Researcher: The target is UPF0201 protein B9Q02_02305, from Candidatus Marsarchaeota group 1.

Target sequence: MNLTNDVNAPPTNVKIRVETKVYVTEEVEKVKSAIYAIFDKLDLNYTQPKNNDEYGVLFGEAEGVDALAKLRQTLRRQKTLDAARSYLLRGLSESGFRFELNKQAAYAGWAVFCSDSSESPLGSISVSVECDNPMSVIDWLATPTIDGVPIDELGKRNIKRKTVKGGKETELFDDF

Starting minibinder: GMSEEEVYEEVYEKYMETDETLPAILSELNVEGSKEEKKVANKILQFFAELGPKEGMEKFKREMERLRRERR

A model of the two together, with the target as the first chain:
């Protein structure tokens, strides 16, 4: 992480690849929409199933972390940064990192990590990130927290109260 | 590990009684859960994938109540 700048500075020299199977019982355009619920700036290309194969393949690439910007925002909204960071580190290598997202959750706009595509009946969304400094990308994407607050958001006074869910009251704190 | 009904109860209780989001709760199961717990988490995720957030939650609640009755 850059010692003089925060984790809001986007990393450079990053290539992102996203791939998923599209089973014959699925609709290609719906699977595309699930991926686009989580990722931006991908040009997705579909390869049809061969002969008796039960699935085709949907694949996309992008240059730069802009493709991950929606995922970054989603992890913050979901309050899953610490868990995501832990999982991203499991896929770390010298040239980048890899992770799997639950395809079913993506239809709902949720970024839910999974350990293995075999435990999802319709497979997973496989993501690979190639870059010179994988830790800088991970620090940007799944920013470390203190007491659940991302370190780039520390010191802000206008912290909104939680939204009501399941009957709980939402408190908004905006008198600044 | 937890039975199917216990997974539904755990998810619902965490969602209703804490600040955790459904994606956070289900992500923990999908990463750390037993093989059987992951299967249940994926079943729950399917409700939301097919029906959206409102109807997915209603389906989740109906299935939880069904499992409660069937536990006898």
């Amino acid at each position: 992480m850059n010692l003089t700048n925060d984790v809001n500075a986007p990393p450079t020299n990053v290539k992102i690849r996203v791939e998923t199977k599209v089973y014959v019982t699925e609709e290609v355009e719906k699977v595309k929409s699930a991926i686009y619920a989580i990722f931006d700036k991908l040009d997705l290309n579909y390869t049809q199933p061969k002969n008796n194969d039960e699935y085709g393949v949907l694949f996309g690439e992008a240059e730069g972390v802009d493709a991950l910007a929606k995922l970054r925002q989603t992890l913050r909204r979901q309050k899953t940064l610490d868990a995501a960071r832990s999982y991203l580190l499991r896929g770390l290598s010298e040239s980048g990192f890899r992770f799997e997202l639950n395809k079913q959750a993506a239809y709902a706009g949720w970024a839910v990590f999974c350990s293995d595509s075999s435990e999802s009946p319709l497979g997973s969304i496989s993501v690979s990130v190639e870059c010179d400094n994988p830790m800088s990308v991970i620090d940007w994407l799944a920013t470390p927290t203190i007491d659940g607050v991302p370190i780039d958001e520390l010191g802000k006074r206008n912290i909104k109260r939680k939204t009501v869910k399941g009957g709980k009251e939402t408190e908004l704190f905006d008198d600044f | 590990g937890m039975s199917e009904e216990e997974v539904y109860e755990e998810v619902y209780e965490k969602y209703m009684e804490t600040d955790e989001t459904l994606p956070a709760i289900l992500s923990e199961l999908n990463v750390e859960g037993s093989k059987e717990e992951k299967k249940v988490a994926n079943k729950i995720l399917q409700f939301f994938a097919e029906l959206g957030p409102k109807e997915g939650m209603e389906k989740f609640k109906r299935e939880m109540e069904r499992l409660r009755r069937e536990r006898r």

Every structure and every change in binding here is a prediction, not a measurement.

With this binder as the template, would P23->I/N42->E/L45->A hurt how it sticks to the target?

Modeller: Yes, it's predicted to hurt badly. In the template, P23 rests against target Q78 and W110, N42 hydrogen-bonds to target N102, and L45 covers target A105, W110 and V112. The mutant can't be placed reliably, so no single edit takes the blame, and none is kept.

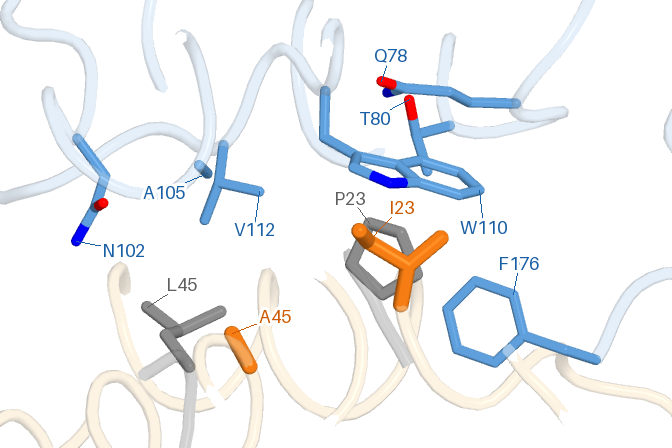
Binder edits P23->I/L45->A near target Q78, A105 and W110, with old side chains gray, new ones orange and target residues blue. Each close-up shows one of several predicted models, with close polar atoms joined by dashes; the text counts only contacts that most of the models share.

Researcher: If we make T21->S/N42->V, do we lose affinity?

Modeller: Yes, predicted affinity falls, so the template stays. Its loop residue T21 leans on target Q78 and hydrogen-bonds to that residue's backbone. Serine keeps the hydroxyl but drops a methyl, while valine can't reproduce binder N42's hydrogen bond. Either might matter, though the mutant's position is uncertain.

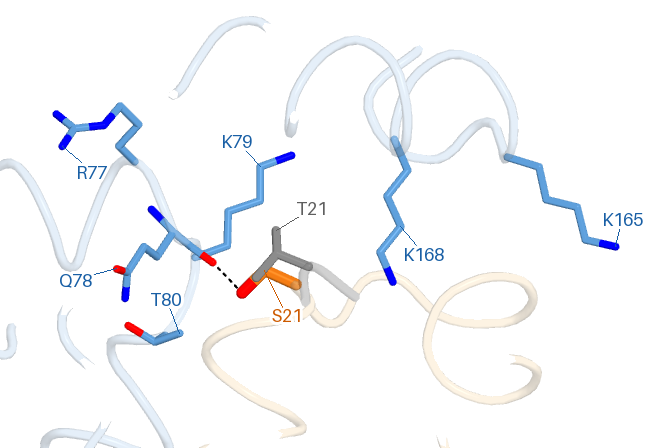
Binder edit T21->S beside target Q78, K79 and T80.

Researcher: With V31->M/K35->P/L45->A, does the binder become less sticky?

Modeller: No, it's predicted to become stickier, and this mutant becomes the template. On binder helix 2, V31 touches target Y87 and F113; the longer M31 lies against target S86, Y87 and R90. The backbones of binder M31 and S27 gain hydrogen bonds to target Y87.

On binder helix 3, position 35 has no lasting contact before or after, and A45 keeps target A105 but gives up W110 and V112. Methionine's flexible, nonpolar reach plausibly outweighs that loss, though no mutant isolates it.

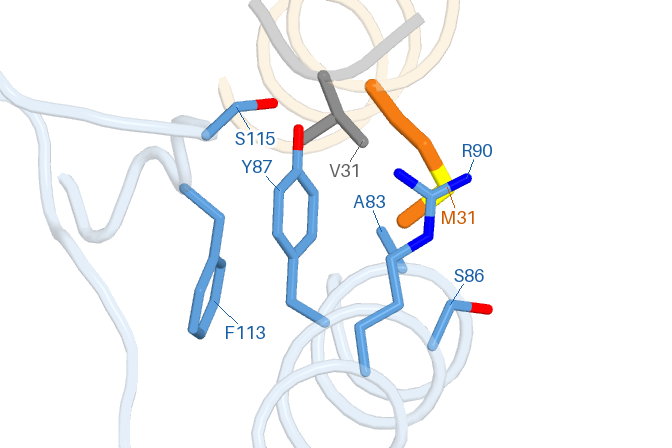
Binder edit V31->M among target S86, Y87, R90 and F113.

Researcher: Would S27->E/N42->K hurt binding?

Modeller: Yes, it's expected to hurt severely, so both edits go. Binder S27 hydrogen-bonds to the backbone of target F113, and binder N42 to target N102. No dependable arrangement emerges for the mutant, but long, charged side chains may fit these close polar contacts poorly.

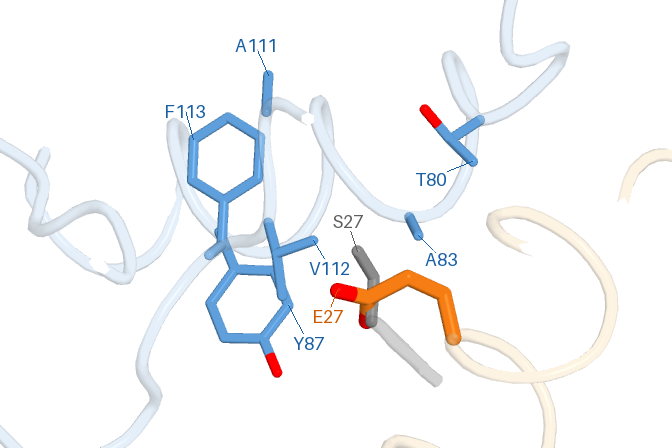
Binder edit S27->E near target Y87, V112 and F113.

Researcher: If we make D19->E/N30->A, does affinity drop?

Modeller: No, we gain predicted affinity, and this is the new template. Binder loop residue D19 only grazes target K79 and K168, and E19 just brushes the latter. On binder helix 2, A30 gives up asparagine's hydrogen bond to the target F113 backbone, stays against target C114, and adds a backbone-to-backbone bond with target S115.

Elsewhere, binder Y15 gains contact with target L172, including a hydrogen bond, and binder L26 meets target W110, although binder S27 and M31 lose their bonds to target Y87. The small alanine may let the backbones settle closer, but the two edits' effects can't be separated.

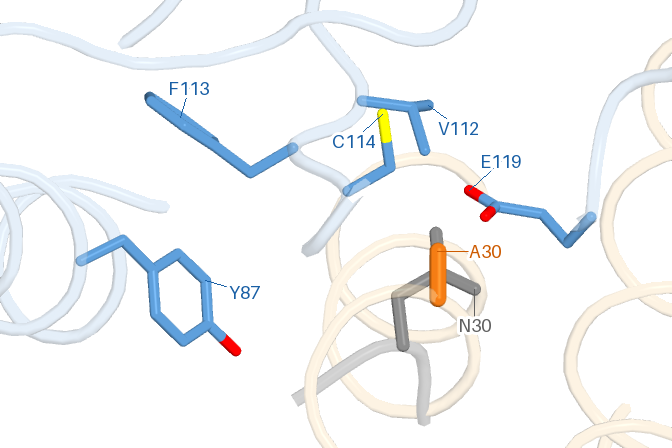
Binder edit N30->A beside target V112, F113 and C114.

Researcher: Is the T21->Y/A45->T mutant less sticky toward the target?

Modeller: Yes, far less by prediction, and the template stands. Binder T21 now fits against target Q78 and D175, and binder A45 against target A105. Tyrosine may be too bulky there, and branched threonine suits a helix less than alanine does, but the new contacts are unresolved.

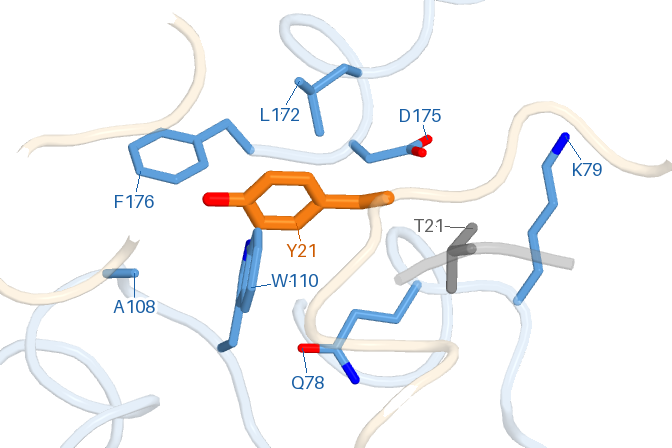
Binder edit T21->Y, laid onto the template's pose, near target Q78, W110 and D175.

Researcher: Would L26->M/N42->S weaken the binder's hold?

Modeller: Yes, the predicted hold is much weaker, so neither is kept. Binder L26 sits on the hydrophobic target residues W110 and V112, while binder N42 hydrogen-bonds to target N102 and S120. Serine may be too short to bridge them, and methionine may fit less snugly than leucine. There's no trustworthy mutant complex to confirm either idea.

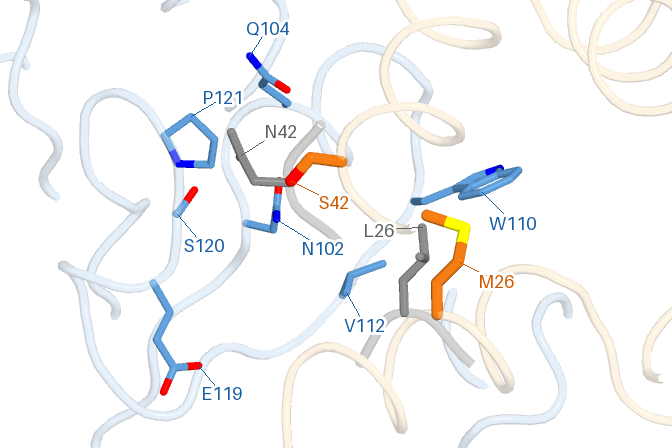
Binder edits L26->M/N42->S near target N102, W110, V112 and S120.

Researcher: If we make E20->K/S27->T, do we lose affinity?

Modeller: Yes, computed affinity falls sharply, and the template is unchanged. Binder E20 only skims target K168, but a lysine there could repel it. Threonine's extra methyl could crowd the hydrogen bond from binder position 27 to target F113. Both are guesses, since the mutant's placement is unclear.

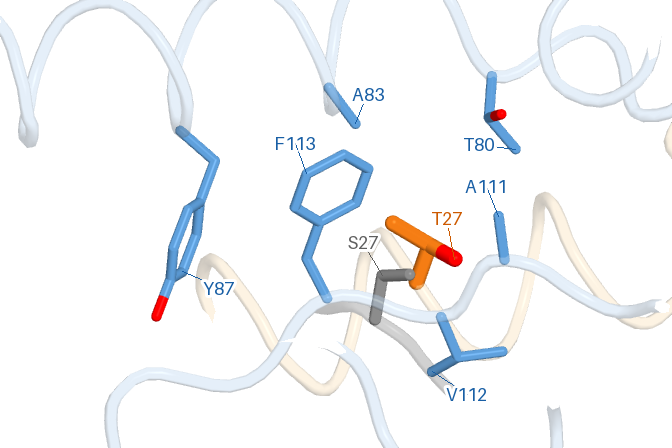
Binder edit S27->T beside target A111, V112 and F113.

Researcher: With Y15->N/S27->N/K38->P, does the binder become less sticky?

Modeller: Yes, it's modelled as far less sticky, so we keep the template. On binder helix 1, Y15 lies against target K168 and L172 and hydrogen-bonds to their backbones; N15 makes no lasting contact. Binder P38 still touches target E119 but loses lysine's bond to target S115, and proline may distort helix 3.

Binder N27 bonds to the backbones of both target A111 and F113, yet the binder shifts and its A30 loses the target C114 contact and the backbone pairing with S115. An added hydrogen bond apparently can't offset those losses.

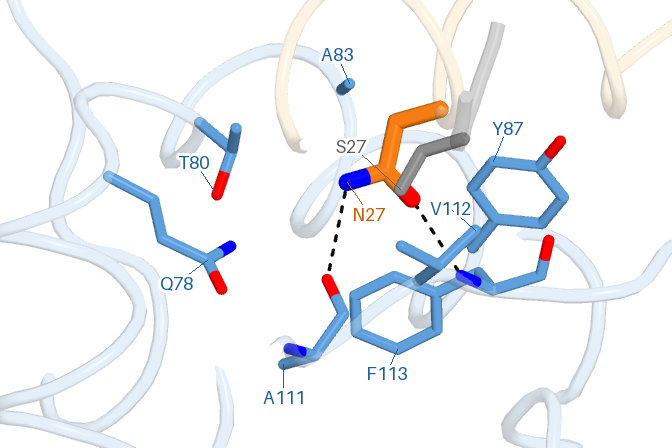
Binder edit S27->N near target A111, V112 and F113.

Researcher: Would A24->Y/G52->Y hurt how it sticks?

Modeller: Yes, it's predicted to hurt greatly, and both edits are dropped. Binder A24 sits against target T80, where a ring may not fit. Binder G52 has no regular target partner, but its loop may need glycine's flexibility. How the mutant docks is uncertain.

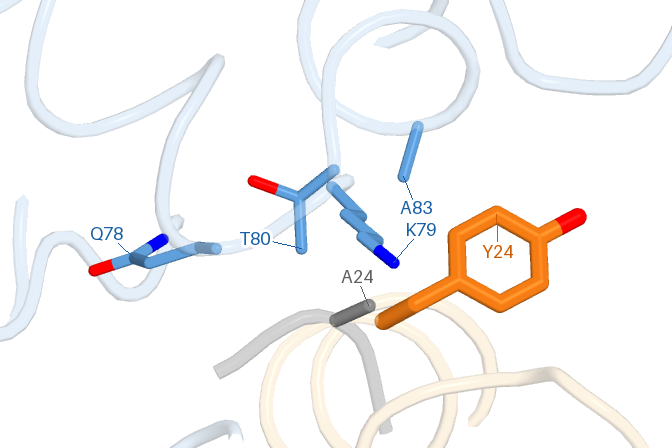
Binder edit A24->Y beside target K79, T80 and A83.

Researcher: If we make T21->N/A49->W, does it cost affinity?

Modeller: Yes, predicted affinity falls, so the template remains. Binder A49 touches target Q104 and Y107, and W49 extends to target K30, V31 and K103 as well. However, the binder shifts: its N21 loses threonine's hold on target Q78 and D175, and its Y15 leaves target L172. The added surface seems not to repay the lost anchors.

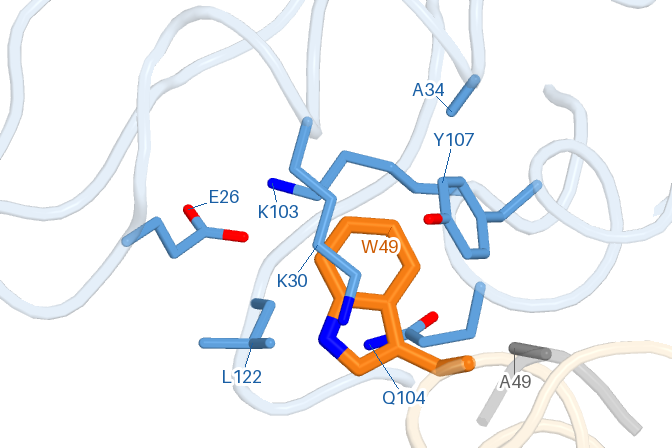
Binder edit A49->W among target K30, K103, Q104 and Y107.

Researcher: Does L22->D/K38->R/A49->V make the binder less sticky?

Modeller: Yes, much less in the prediction, and nothing carries forward. Binder L22 nestles against target W110 and L172, a greasy site that probably disfavors aspartate. Arginine might disturb binder K38's bond to target S115, and valine might crowd target Q104 and Y107. Without a reliable mutant structure, the cause stays open.

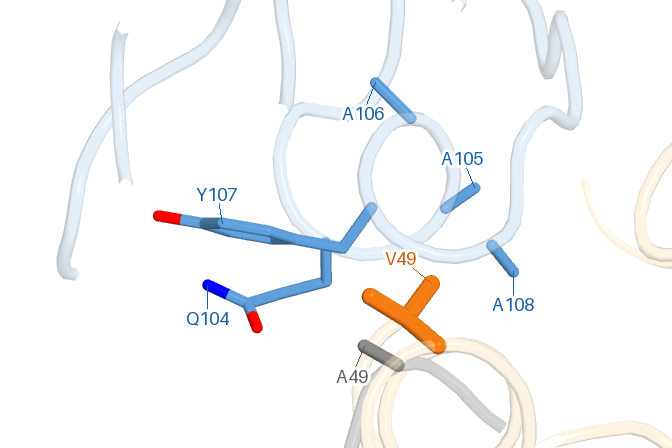
Binder edit A49->V, laid onto the template's pose, near target Q104 and Y107.

Researcher: Would E19->V/T21->S hurt binding?

Modeller: Yes, a large loss is predicted, with no clear binding position, so the template holds. Binder E19's faint contact with target K168 explains little. Serine at binder position 21 again accompanies a loss, hinting that threonine's methyl matters beside target Q78, though that edit never appears alone.

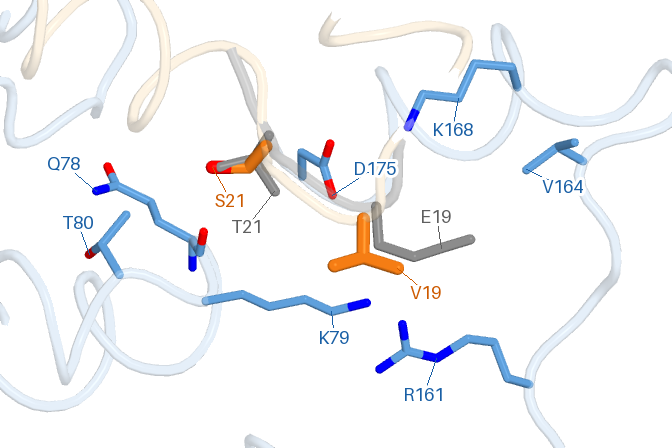
Binder edits E19->V/T21->S, laid onto the template's pose, near target Q78, K168 and D175.

Researcher: If we make E20->T/L22->A/P23->S, do we lose affinity?

Modeller: Yes, expected affinity drops steeply, and we keep none of them. Binder L22 and P23 begin helix 2 against target W110. Alanine and serine offer less nonpolar surface, and serine lacks proline's rigidity. That may loosen this end, although the mutant's contacts can't be assigned.

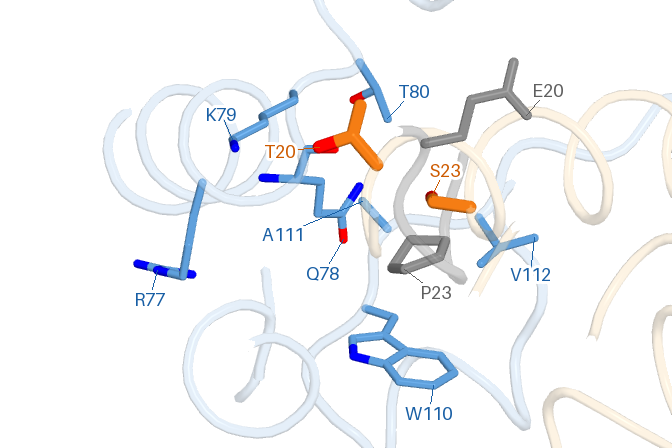
Binder edits E20->T/P23->S, laid onto the template's pose, near target Q78 and W110.

Researcher: With L22->M/K39->E/P53->W, is the binder less sticky?

Modeller: Yes, it's computed to be far less sticky, so the template stays. On binder helix 4, P53 meets target F173 and F176, where tryptophan may be oversized. Binder E39 could repel target E119, which the original lysine grazes, and binder M22 may alter the fit at target W110. The mutant's geometry is too uncertain to decide.

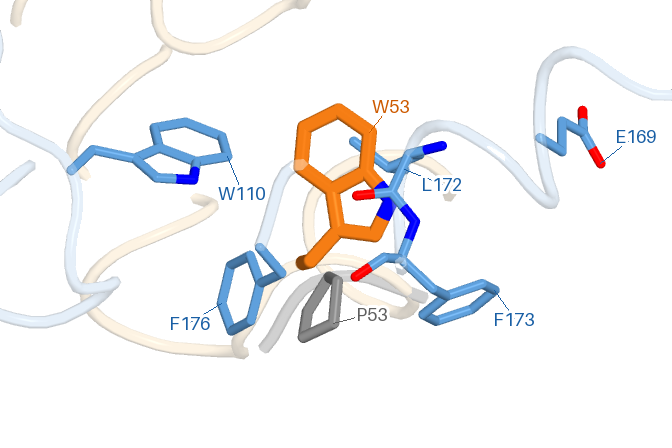
Binder edit P53->W, laid onto the template's pose, beside target F173 and F176.

Researcher: Would S27->L/K38->H/P53->Y hurt how it sticks?

Modeller: Yes, it's predicted to hurt badly, and these edits are discarded. Leucine lacks the hydroxyl that binder S27 offers target F113, histidine may not reach target S115, and tyrosine may crowd target F173 and F176. These are inferences from the template, as the mutant has no convincing placement.

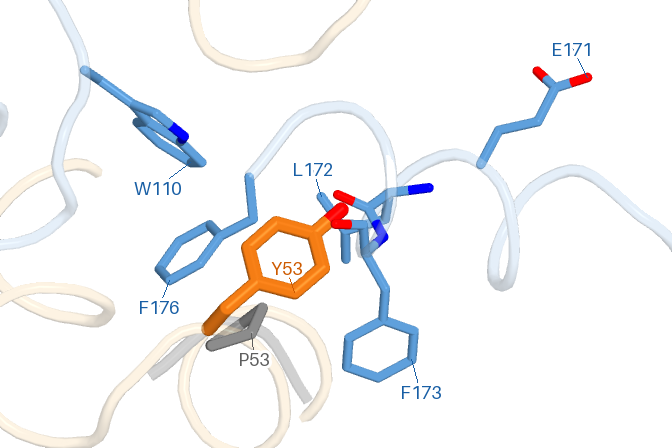
Binder edit P53->Y, laid onto the template's pose, near target L172, F173 and F176.

Researcher: Which design is best overall?

Modeller: The template carrying D19->E/N30->A/V31->M/K35->P/L45->A. It's predicted to bind far better than the starting binder, and its interface is modelled with confidence.

Final sequence: GMSEEEVYEEVYEKYMETEETLPAILSELAMEGSPEEKKVANKIAQFFAELGPKEGMEKFKREMERLRRERR

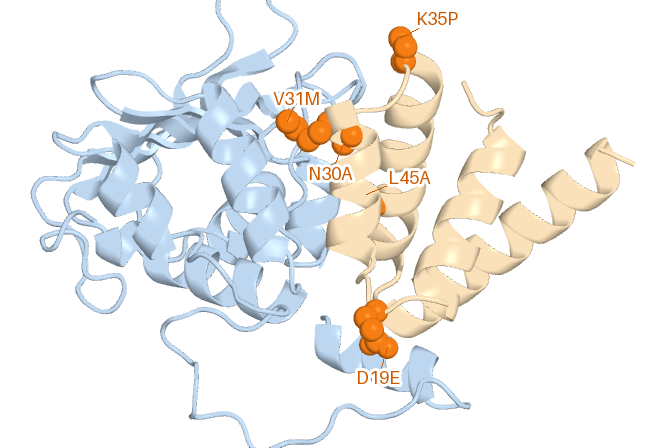
The whole final complex, with the target pale blue, the binder pale orange and side chains that differ from the start as orange spheres.

Researcher: What does this target want from a binder?

Modeller: The predictions favor nonpolar cover for target W110, supplied by binder L22, P23, L26 and F48. Around it they favor closely fitted hydrogen-bonding side chains: binder T21 to the target Q78 backbone, S27 to the target F113 backbone, N42 to target N102 and S120, and Y15 to the target K168 and L172 backbones.

They also favor compact residues at binder positions 24, 30, 45, 49 and 53, and a long, flexible methionine at 31 against target Y87 and R90. Charged residues complete the interface, with binder E32 pairing with target R90, binder K61 with target E169, and binder K38 reaching target S115 and E119.

The predictions disfavor large rings at those compact sites, charge or lost bulk beside target W110, and replacing binder T21, S27 or N42, even with similar residues. Because every mutant combines edits, each single-position preference remains an inference.